Client: I want to understand what makes a binder better against one target, a nucleotidyltransferase domain-containing protein from Bacteroidota. The binder is a nanobody. Here are the two sequences, numbered sequentially from the first residue.
Target: MFGLKDSDIEAMNHVLRAFPGIEEAVIFGSRAMGNYRRGSDVDIALFGEGVDVDTAQKVAWQLNEETLMPYRFDVLSYANISNPDLRDHIRRVGLTLYSTNPHRIAGEPVEEYLKSK
Starting binder: QVQLVESGGSLVQPGGSLRLSCAASGRTSDIYVIGWFRQAPGKEREFVAAISWNGGSTNYADSAKGRFTLSRDNTKNTVYLQMNSLKPDDTAVYYCAASKFDFLGREEEYYSYWGQGTQVTVSS

Consultant: One caution first: the structures and every shift in binding come from computation, and nothing here was measured. On the target, the modelled site combines the loop residues Phe28 and Gly29, the acidic strand residues Asp43 and Asp74 with Leu76 beside them, and a helix carrying Asp85, Leu86 and His89. Positive Arg37 and Arg72 lie nearby.

Most of the binder's contacts come from its CDR3 loop. Phe103 sits against Phe28, Leu76 and Leu86, Phe101 covers the helix, and Arg106 pairs with Asp41. Tyr110 hydrogen-bonds to Asp43. From the framework, Glu44 forms a salt bridge with Arg37.

Client: Start with Arg106, then. What does the mutation Arg106→Ile do?

Consultant: Computed binding goes down. In the baseline, the binder's Arg106 forms a salt bridge with the target's Asp41 and lies along Arg72, despite the like charge there. With Ile106 the model finds no dependable pose. A likely reason is that Ile has no charge with which to answer Asp41. The baseline keeps Arg106.

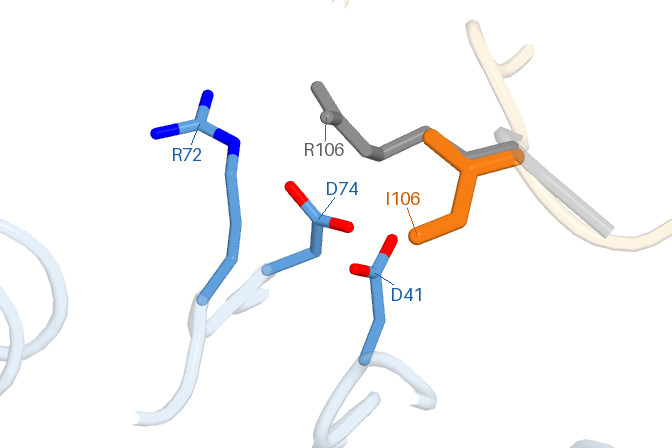
Close-up of Arg106→Ile laid onto the baseline's pose, with the old side chain gray, the new one orange and the target's Asp41, Arg72 and Asp74 blue. Each close-up shows one of several predicted models, with close polar atoms joined by dashes; some don't hold up in repeat predictions, and the text doesn't count them.

Client: Next door is Glu107. What about Glu107→Arg?

Consultant: This mutation is also predicted to impair binding. The binder's Glu107 hydrogen-bonds to the target's Ser30 and Ser40 and to the backbone of Asp41. Arg107 leaves the model without a trustworthy pose. Perhaps a long, positive side chain fits poorly here, right beside the binder's own Arg106. Glu107 stays.

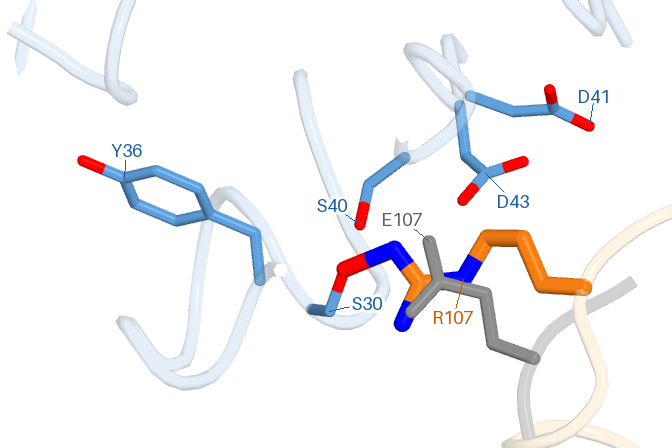
Close-up of Glu107→Arg with the target's Ser30, Tyr36, Ser40, Asp41 and Asp43.

Client: Now a double mutant, Tyr32→Phe + Glu108→Asn, one mutation in CDR1 and one in CDR3.

Consultant: Computed binding goes up, and both mutations enter the baseline. Neither position does much at the interface: residue 32 only grazes the target's Asn83 and residue 108 only grazes Arg37, before and after. The one new contact is elsewhere, a hydrogen bond from the backbone of the binder's Asp102 to Asn83. The contacts don't show which mutation helps, or why.

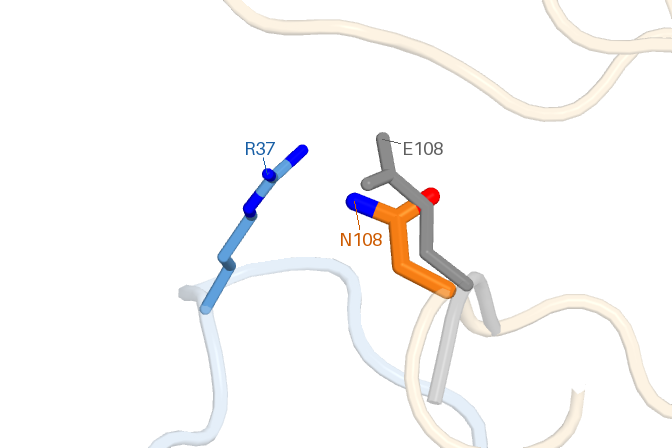
Close-up of Glu108→Asn with the target's Arg37.

Client: Phe103 looks central. What happens with Phe103→Ser?

Consultant: Computed binding goes down sharply. The binder's Phe103 rests on the target's Phe28, Asp43, Asp74, Leu76 and Leu86, and with Ser103 no pose is reliable. Ser is small and polar, so it probably cannot cover the greasy part of that surface. Phe103 remains.

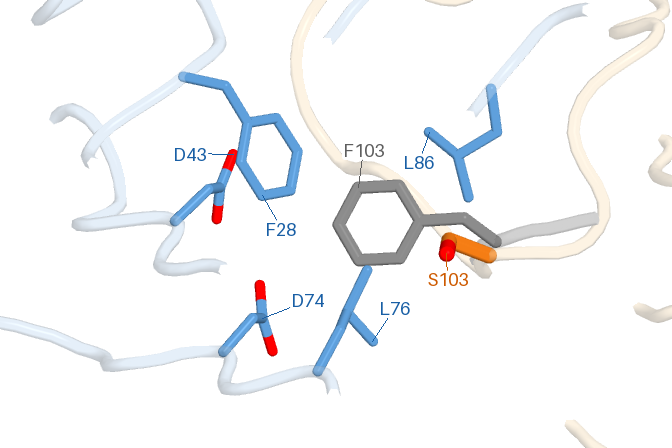
Close-up of Phe103→Ser laid onto the baseline's pose, with the target's Phe28, Asp43, Asp74, Leu76 and Leu86.

Client: And the triple mutant Asp102→Phe + Phe103→Leu + Glu109→Tyr?

Consultant: It is predicted to impair binding severely, and none of it is kept. In the baseline, Asp102 meets the target's Asn83, Phe103 fills its greasy patch, and Glu109 lies on Met33 and hydrogen-bonds to Asn35. The mutant has no dependable pose. Leu103 is greasy but lacks an aromatic ring, which may matter, though three simultaneous mutations cannot be told apart.

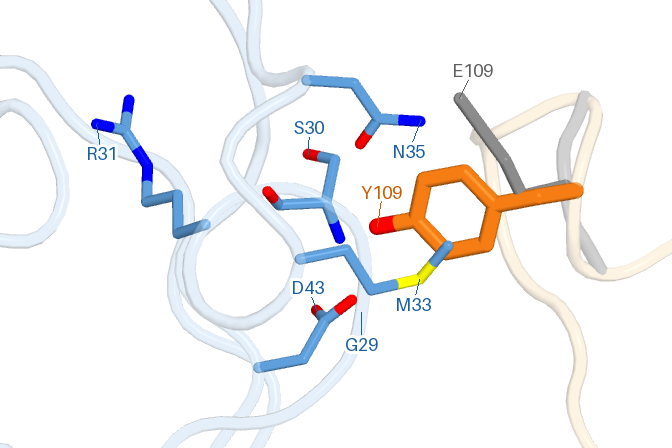
Close-up of Glu109→Tyr laid onto the baseline's pose, with the target's Gly29, Ser30, Arg31, Met33, Asn35 and Asp43.

Client: Try Leu at 103 in other company: Phe103→Leu + Glu107→Ser.

Consultant: Again computed binding goes down by a wide margin, and the baseline is unchanged. Phe103 gives up its place among the target's Phe28, Leu76 and Leu86, while Glu107 gives up a hydrogen bond to Ser30 and its packing on Ser40. The model offers no reliable pose to replace them. Leu103 has now appeared in two poor mutants, which casts suspicion on it without proving the case.

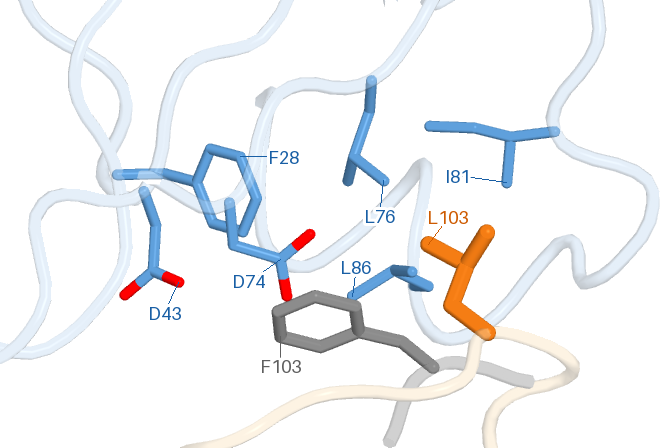
Close-up of Phe103→Leu with the target's Phe28, Asp43, Asp74, Leu76, Ile81 and Leu86.

Client: What about Phe32→Tyr + Phe101→Trp + Arg106→Leu? The first restores the original residue.

Consultant: This mutant is predicted to impair binding strongly, so Phe32, Phe101 and Arg106 all stay. Phe101 packs on the target's Asp85, Leu86 and His89, and Arg106 pairs with Asp41; the mutant shows no settled pose. Leu106, like Ile106 earlier, has no charge to offer Asp41, which probably contributes. The share due to the larger Trp101 is unknown.

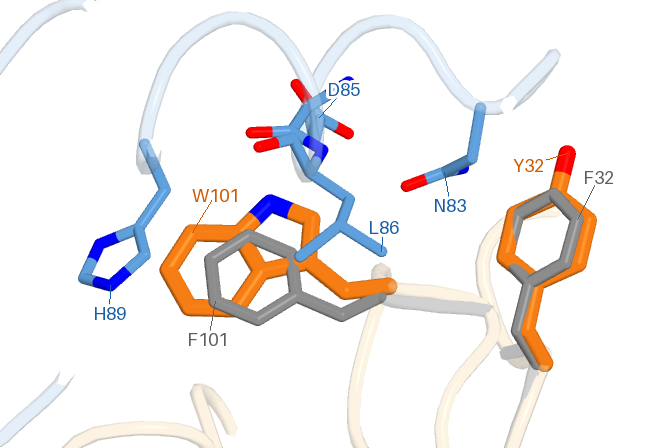
Close-up of Phe101→Trp and Phe32→Tyr laid onto the baseline's pose, with the target's Asn83, Asp85, Leu86 and His89.

Client: Then Asp102→Asn + Glu109→Leu + Tyr110→Asp.

Consultant: Computed binding goes down steeply, and all three are dropped. The binder's Tyr110 sits on the target's Phe28 and Gly29 and hydrogen-bonds to Asp43. Asp110 would bring a negative charge towards that aspartate, a plausible source of repulsion. Asn102 and Leu109 change too, and no pose is reliable, so the blame can't be divided.

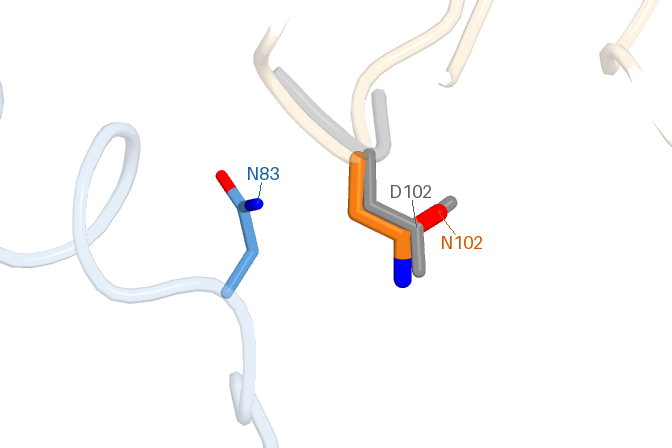
Close-up of Asp102→Asn laid onto the baseline's pose, with the target's Asn83.

Client: Position 110 again, with Gly this time: Phe32→Trp + Asp102→Glu + Tyr110→Gly.

Consultant: That mutant is predicted to impair binding badly as well, and the baseline stands. Gly110 has no side chain to lie on the target's Phe28 or to reach Asp43, which may explain part of the loss. Trp32 and Glu102 arrive at the same time, however, and the model gives no dependable pose.

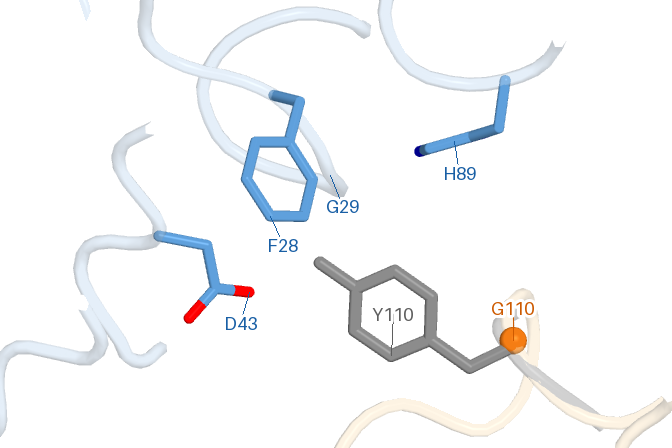
Close-up of Tyr110→Gly laid onto the baseline's pose, with the target's Phe28, Gly29, Asp43 and His89.

Client: How does Lys100→Glu + Glu109→Tyr fare?

Consultant: Computed binding goes down, less drastically than in the last few mutants, and neither mutation is kept. The backbone of Lys100 hydrogen-bonds to the target's Asn83, and Glu109 touches Met33 and Asn35. No trustworthy pose survives. Glu100 puts a negative charge near the target's Asp85, which might be unfavorable, but Tyr109 could equally be at fault.

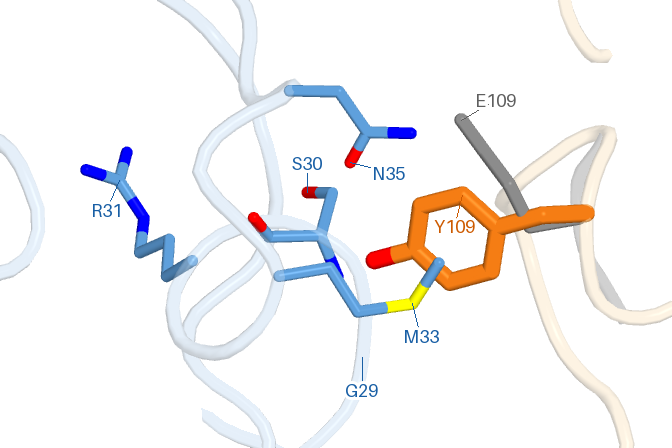
Close-up of Glu109→Tyr laid onto the baseline's pose, with the target's Gly29, Ser30, Arg31, Met33 and Asn35.

Client: Now a single mutation on the helix side, Phe101→Met.

Consultant: Computed binding goes up by a wide margin, and Met101 joins the baseline. The listed contacts are the same before and after: the target's Asp85, Leu86 and His89. They therefore don't explain the size of the gain. Met is greasy like Phe but slimmer and more flexible, so it may simply settle better against the helix.

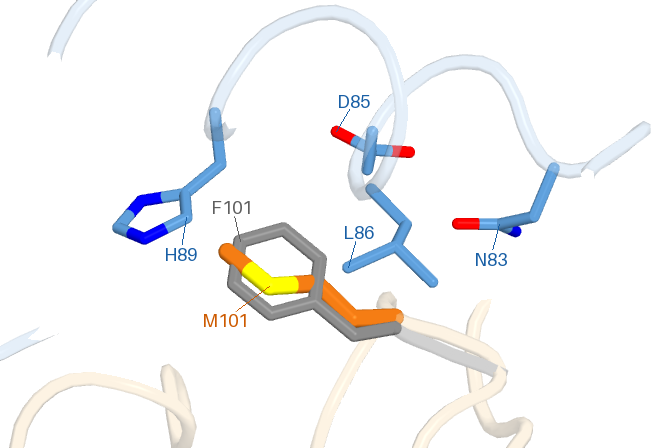
Close-up of Phe101→Met with the target's Asn83, Asp85, Leu86 and His89.

Client: From that baseline, take Lys100→Arg + Phe103→Tyr + Tyr110→Arg.

Consultant: The mutant is predicted to impair binding heavily, so none of the three carries over. Tyr110 now packs on the target's Phe28, Gly29 and His89 and hydrogen-bonds to Asp43; Phe103 keeps its usual patch. With all three changed, the pose is no longer reliable. Arg110 loses the aromatic ring, a possible cause, but this mutant alone can't judge Tyr103 or Arg100.

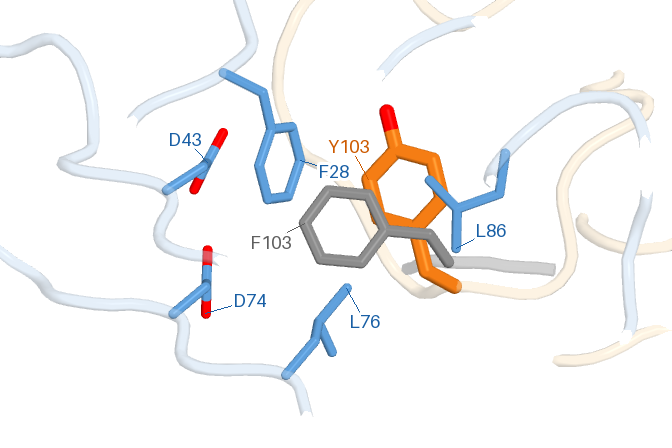
Close-up of Phe103→Tyr laid onto the baseline's pose, with the target's Phe28, Asp43, Asp74, Leu76 and Leu86.

Client: Tyr103 returns in Asp102→Glu + Phe103→Tyr + Glu107→Gly. What then?

Consultant: Computed binding goes up, and all three mutations are kept. Tyr103 still packs on the target's Phe28, Asp74, Leu76 and Leu86, and adds hydrogen bonds to Asp43 and Asp74. Glu102 keeps Asp102's contacts with Asn83. Gly107 has no steady contact, yet the unchanged Glu109 now touches Gly29 and Met33 and hydrogen-bonds to Ser30. Tyr's added hydroxyl probably suits the two aspartates, though the gain belongs to the trio.

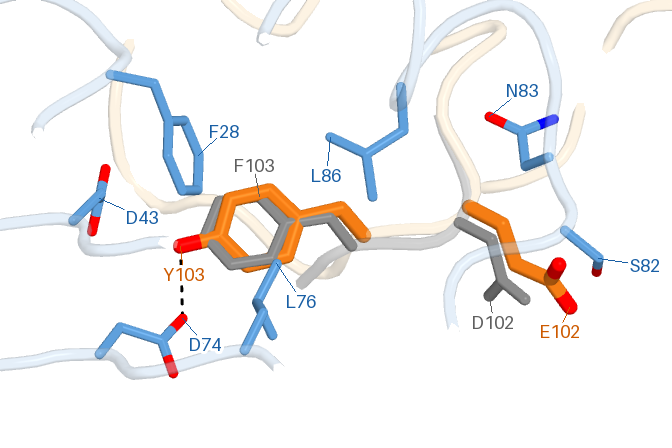
Close-up of Phe103→Tyr and Asp102→Glu with the target's Phe28, Asp43, Asp74, Leu76, Ser82, Asn83 and Leu86.

Client: Does Met101→Leu + Glu109→Val change anything?

Consultant: It is predicted to impair binding severely, and Met101 and Glu109 remain. The binder's Glu109 hydrogen-bonds to the target's Ser30, through both its side chain and its backbone. Val109 has no polar side chain to keep the first of these, a likely part of the loss. Leu101 may add to it, and the model has no dependable pose to settle the question.

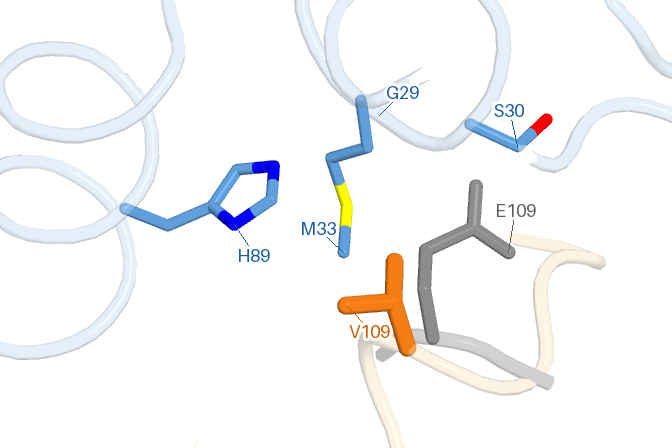
Close-up of Glu109→Val laid onto the baseline's pose, with the target's Gly29, Ser30, Met33 and His89.

Client: Back to 103 with a larger ring: Tyr103→Trp alone.

Consultant: Computed binding goes down, so Tyr103 stays. Trp103 still packs on the target's Phe28, Asp74, Leu76 and Leu86, but the hydrogen bonds to Asp43 and Asp74 disappear. Since the packing survives, losing those polar contacts is the likeliest reason.

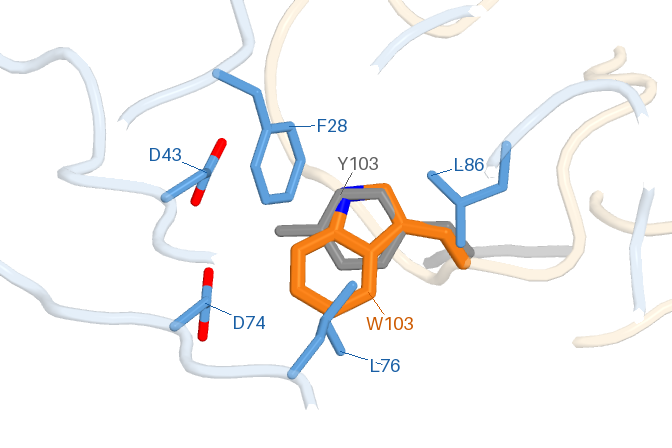
Close-up of Tyr103→Trp with the target's Phe28, Asp43, Asp74, Leu76 and Leu86.

Client: And a smaller, more polar ring, in Tyr103→His + Glu109→Ser?

Consultant: Computed binding goes down dramatically, and the baseline is unchanged. His103 keeps a hydrogen bond to the target's Asp43 and touches Asp74 and Leu86, but loses Phe28 and Leu76. Ser109 only brushes Met33 and Asn35, without Glu109's hydrogen bonds to Ser30. Both losses probably count, in unknown proportion.

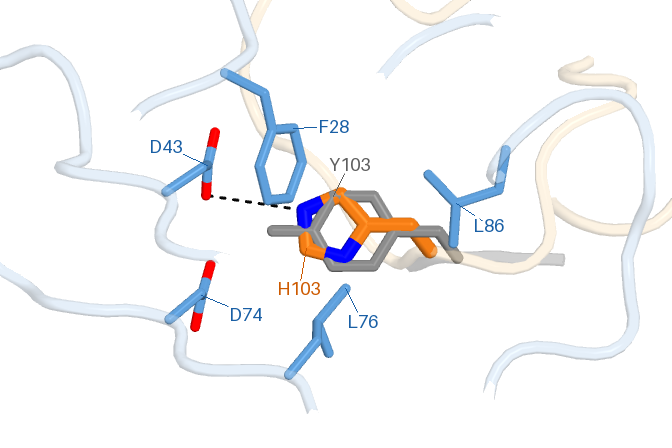
Close-up of Tyr103→His with the target's Phe28, Asp43, Asp74, Leu76 and Leu86.

Client: So which design comes out on top?

Consultant: The last baseline, carrying Phe32, Met101, Glu102, Tyr103, Gly107 and Asn108. Its computed binding is far better than the starting design's, and its modelled pose is confident.
Final binder: QVQLVESGGSLVQPGGSLRLSCAASGRTSDIFVIGWFRQAPGKEREFVAAISWNGGSTNYADSAKGRFTLSRDNTKNTVYLQMNSLKPDDTAVYYCAASKMEYLGRGNEYYSYWGQGTQVTVSS

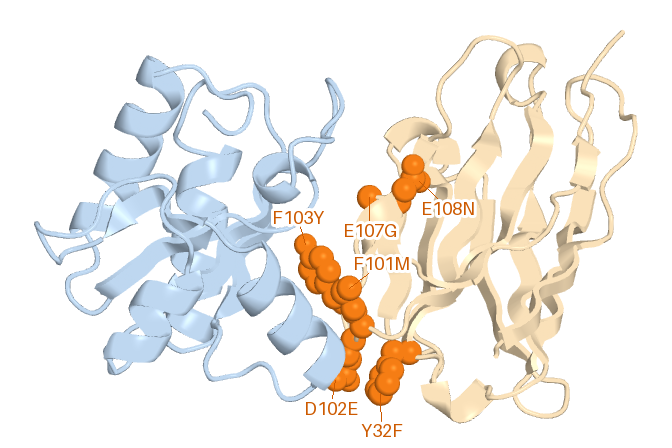
The whole final complex, target pale blue and binder pale orange, with the side chains that differ from the start as orange spheres.

Client: What does this target want from a binder?

Consultant: The predictions favor a CDR3 that is greasy in the middle and correctly charged around it. Position 103 wants an aromatic ring that covers the target's Phe28, Leu76 and Leu86, ideally with a hydroxyl for Asp43 and Asp74. Tyr serves best in this baseline; Ser and Trp each do worse alone, and Leu and His appear only in poor combinations.

At 101, against the helix, Met is the clearest single gain, while Trp and Leu occur only in failed combinations. Position 106 wants a positive charge for Asp41, so avoid greasy replacements. Keeping Glu109 for Ser30 and Tyr110 for Phe28 and Asp43 looks prudent, but their replacements were never tested alone.

Position 102 accepts Asp or Glu beside Asn83. Position 107 tolerates Gly within a successful trio, whereas Arg is unfavorable on its own. Framework Glu44 and Arg45 hold Arg37 throughout, and no mutation tests them. Whether any of these designs really binds remains unknown.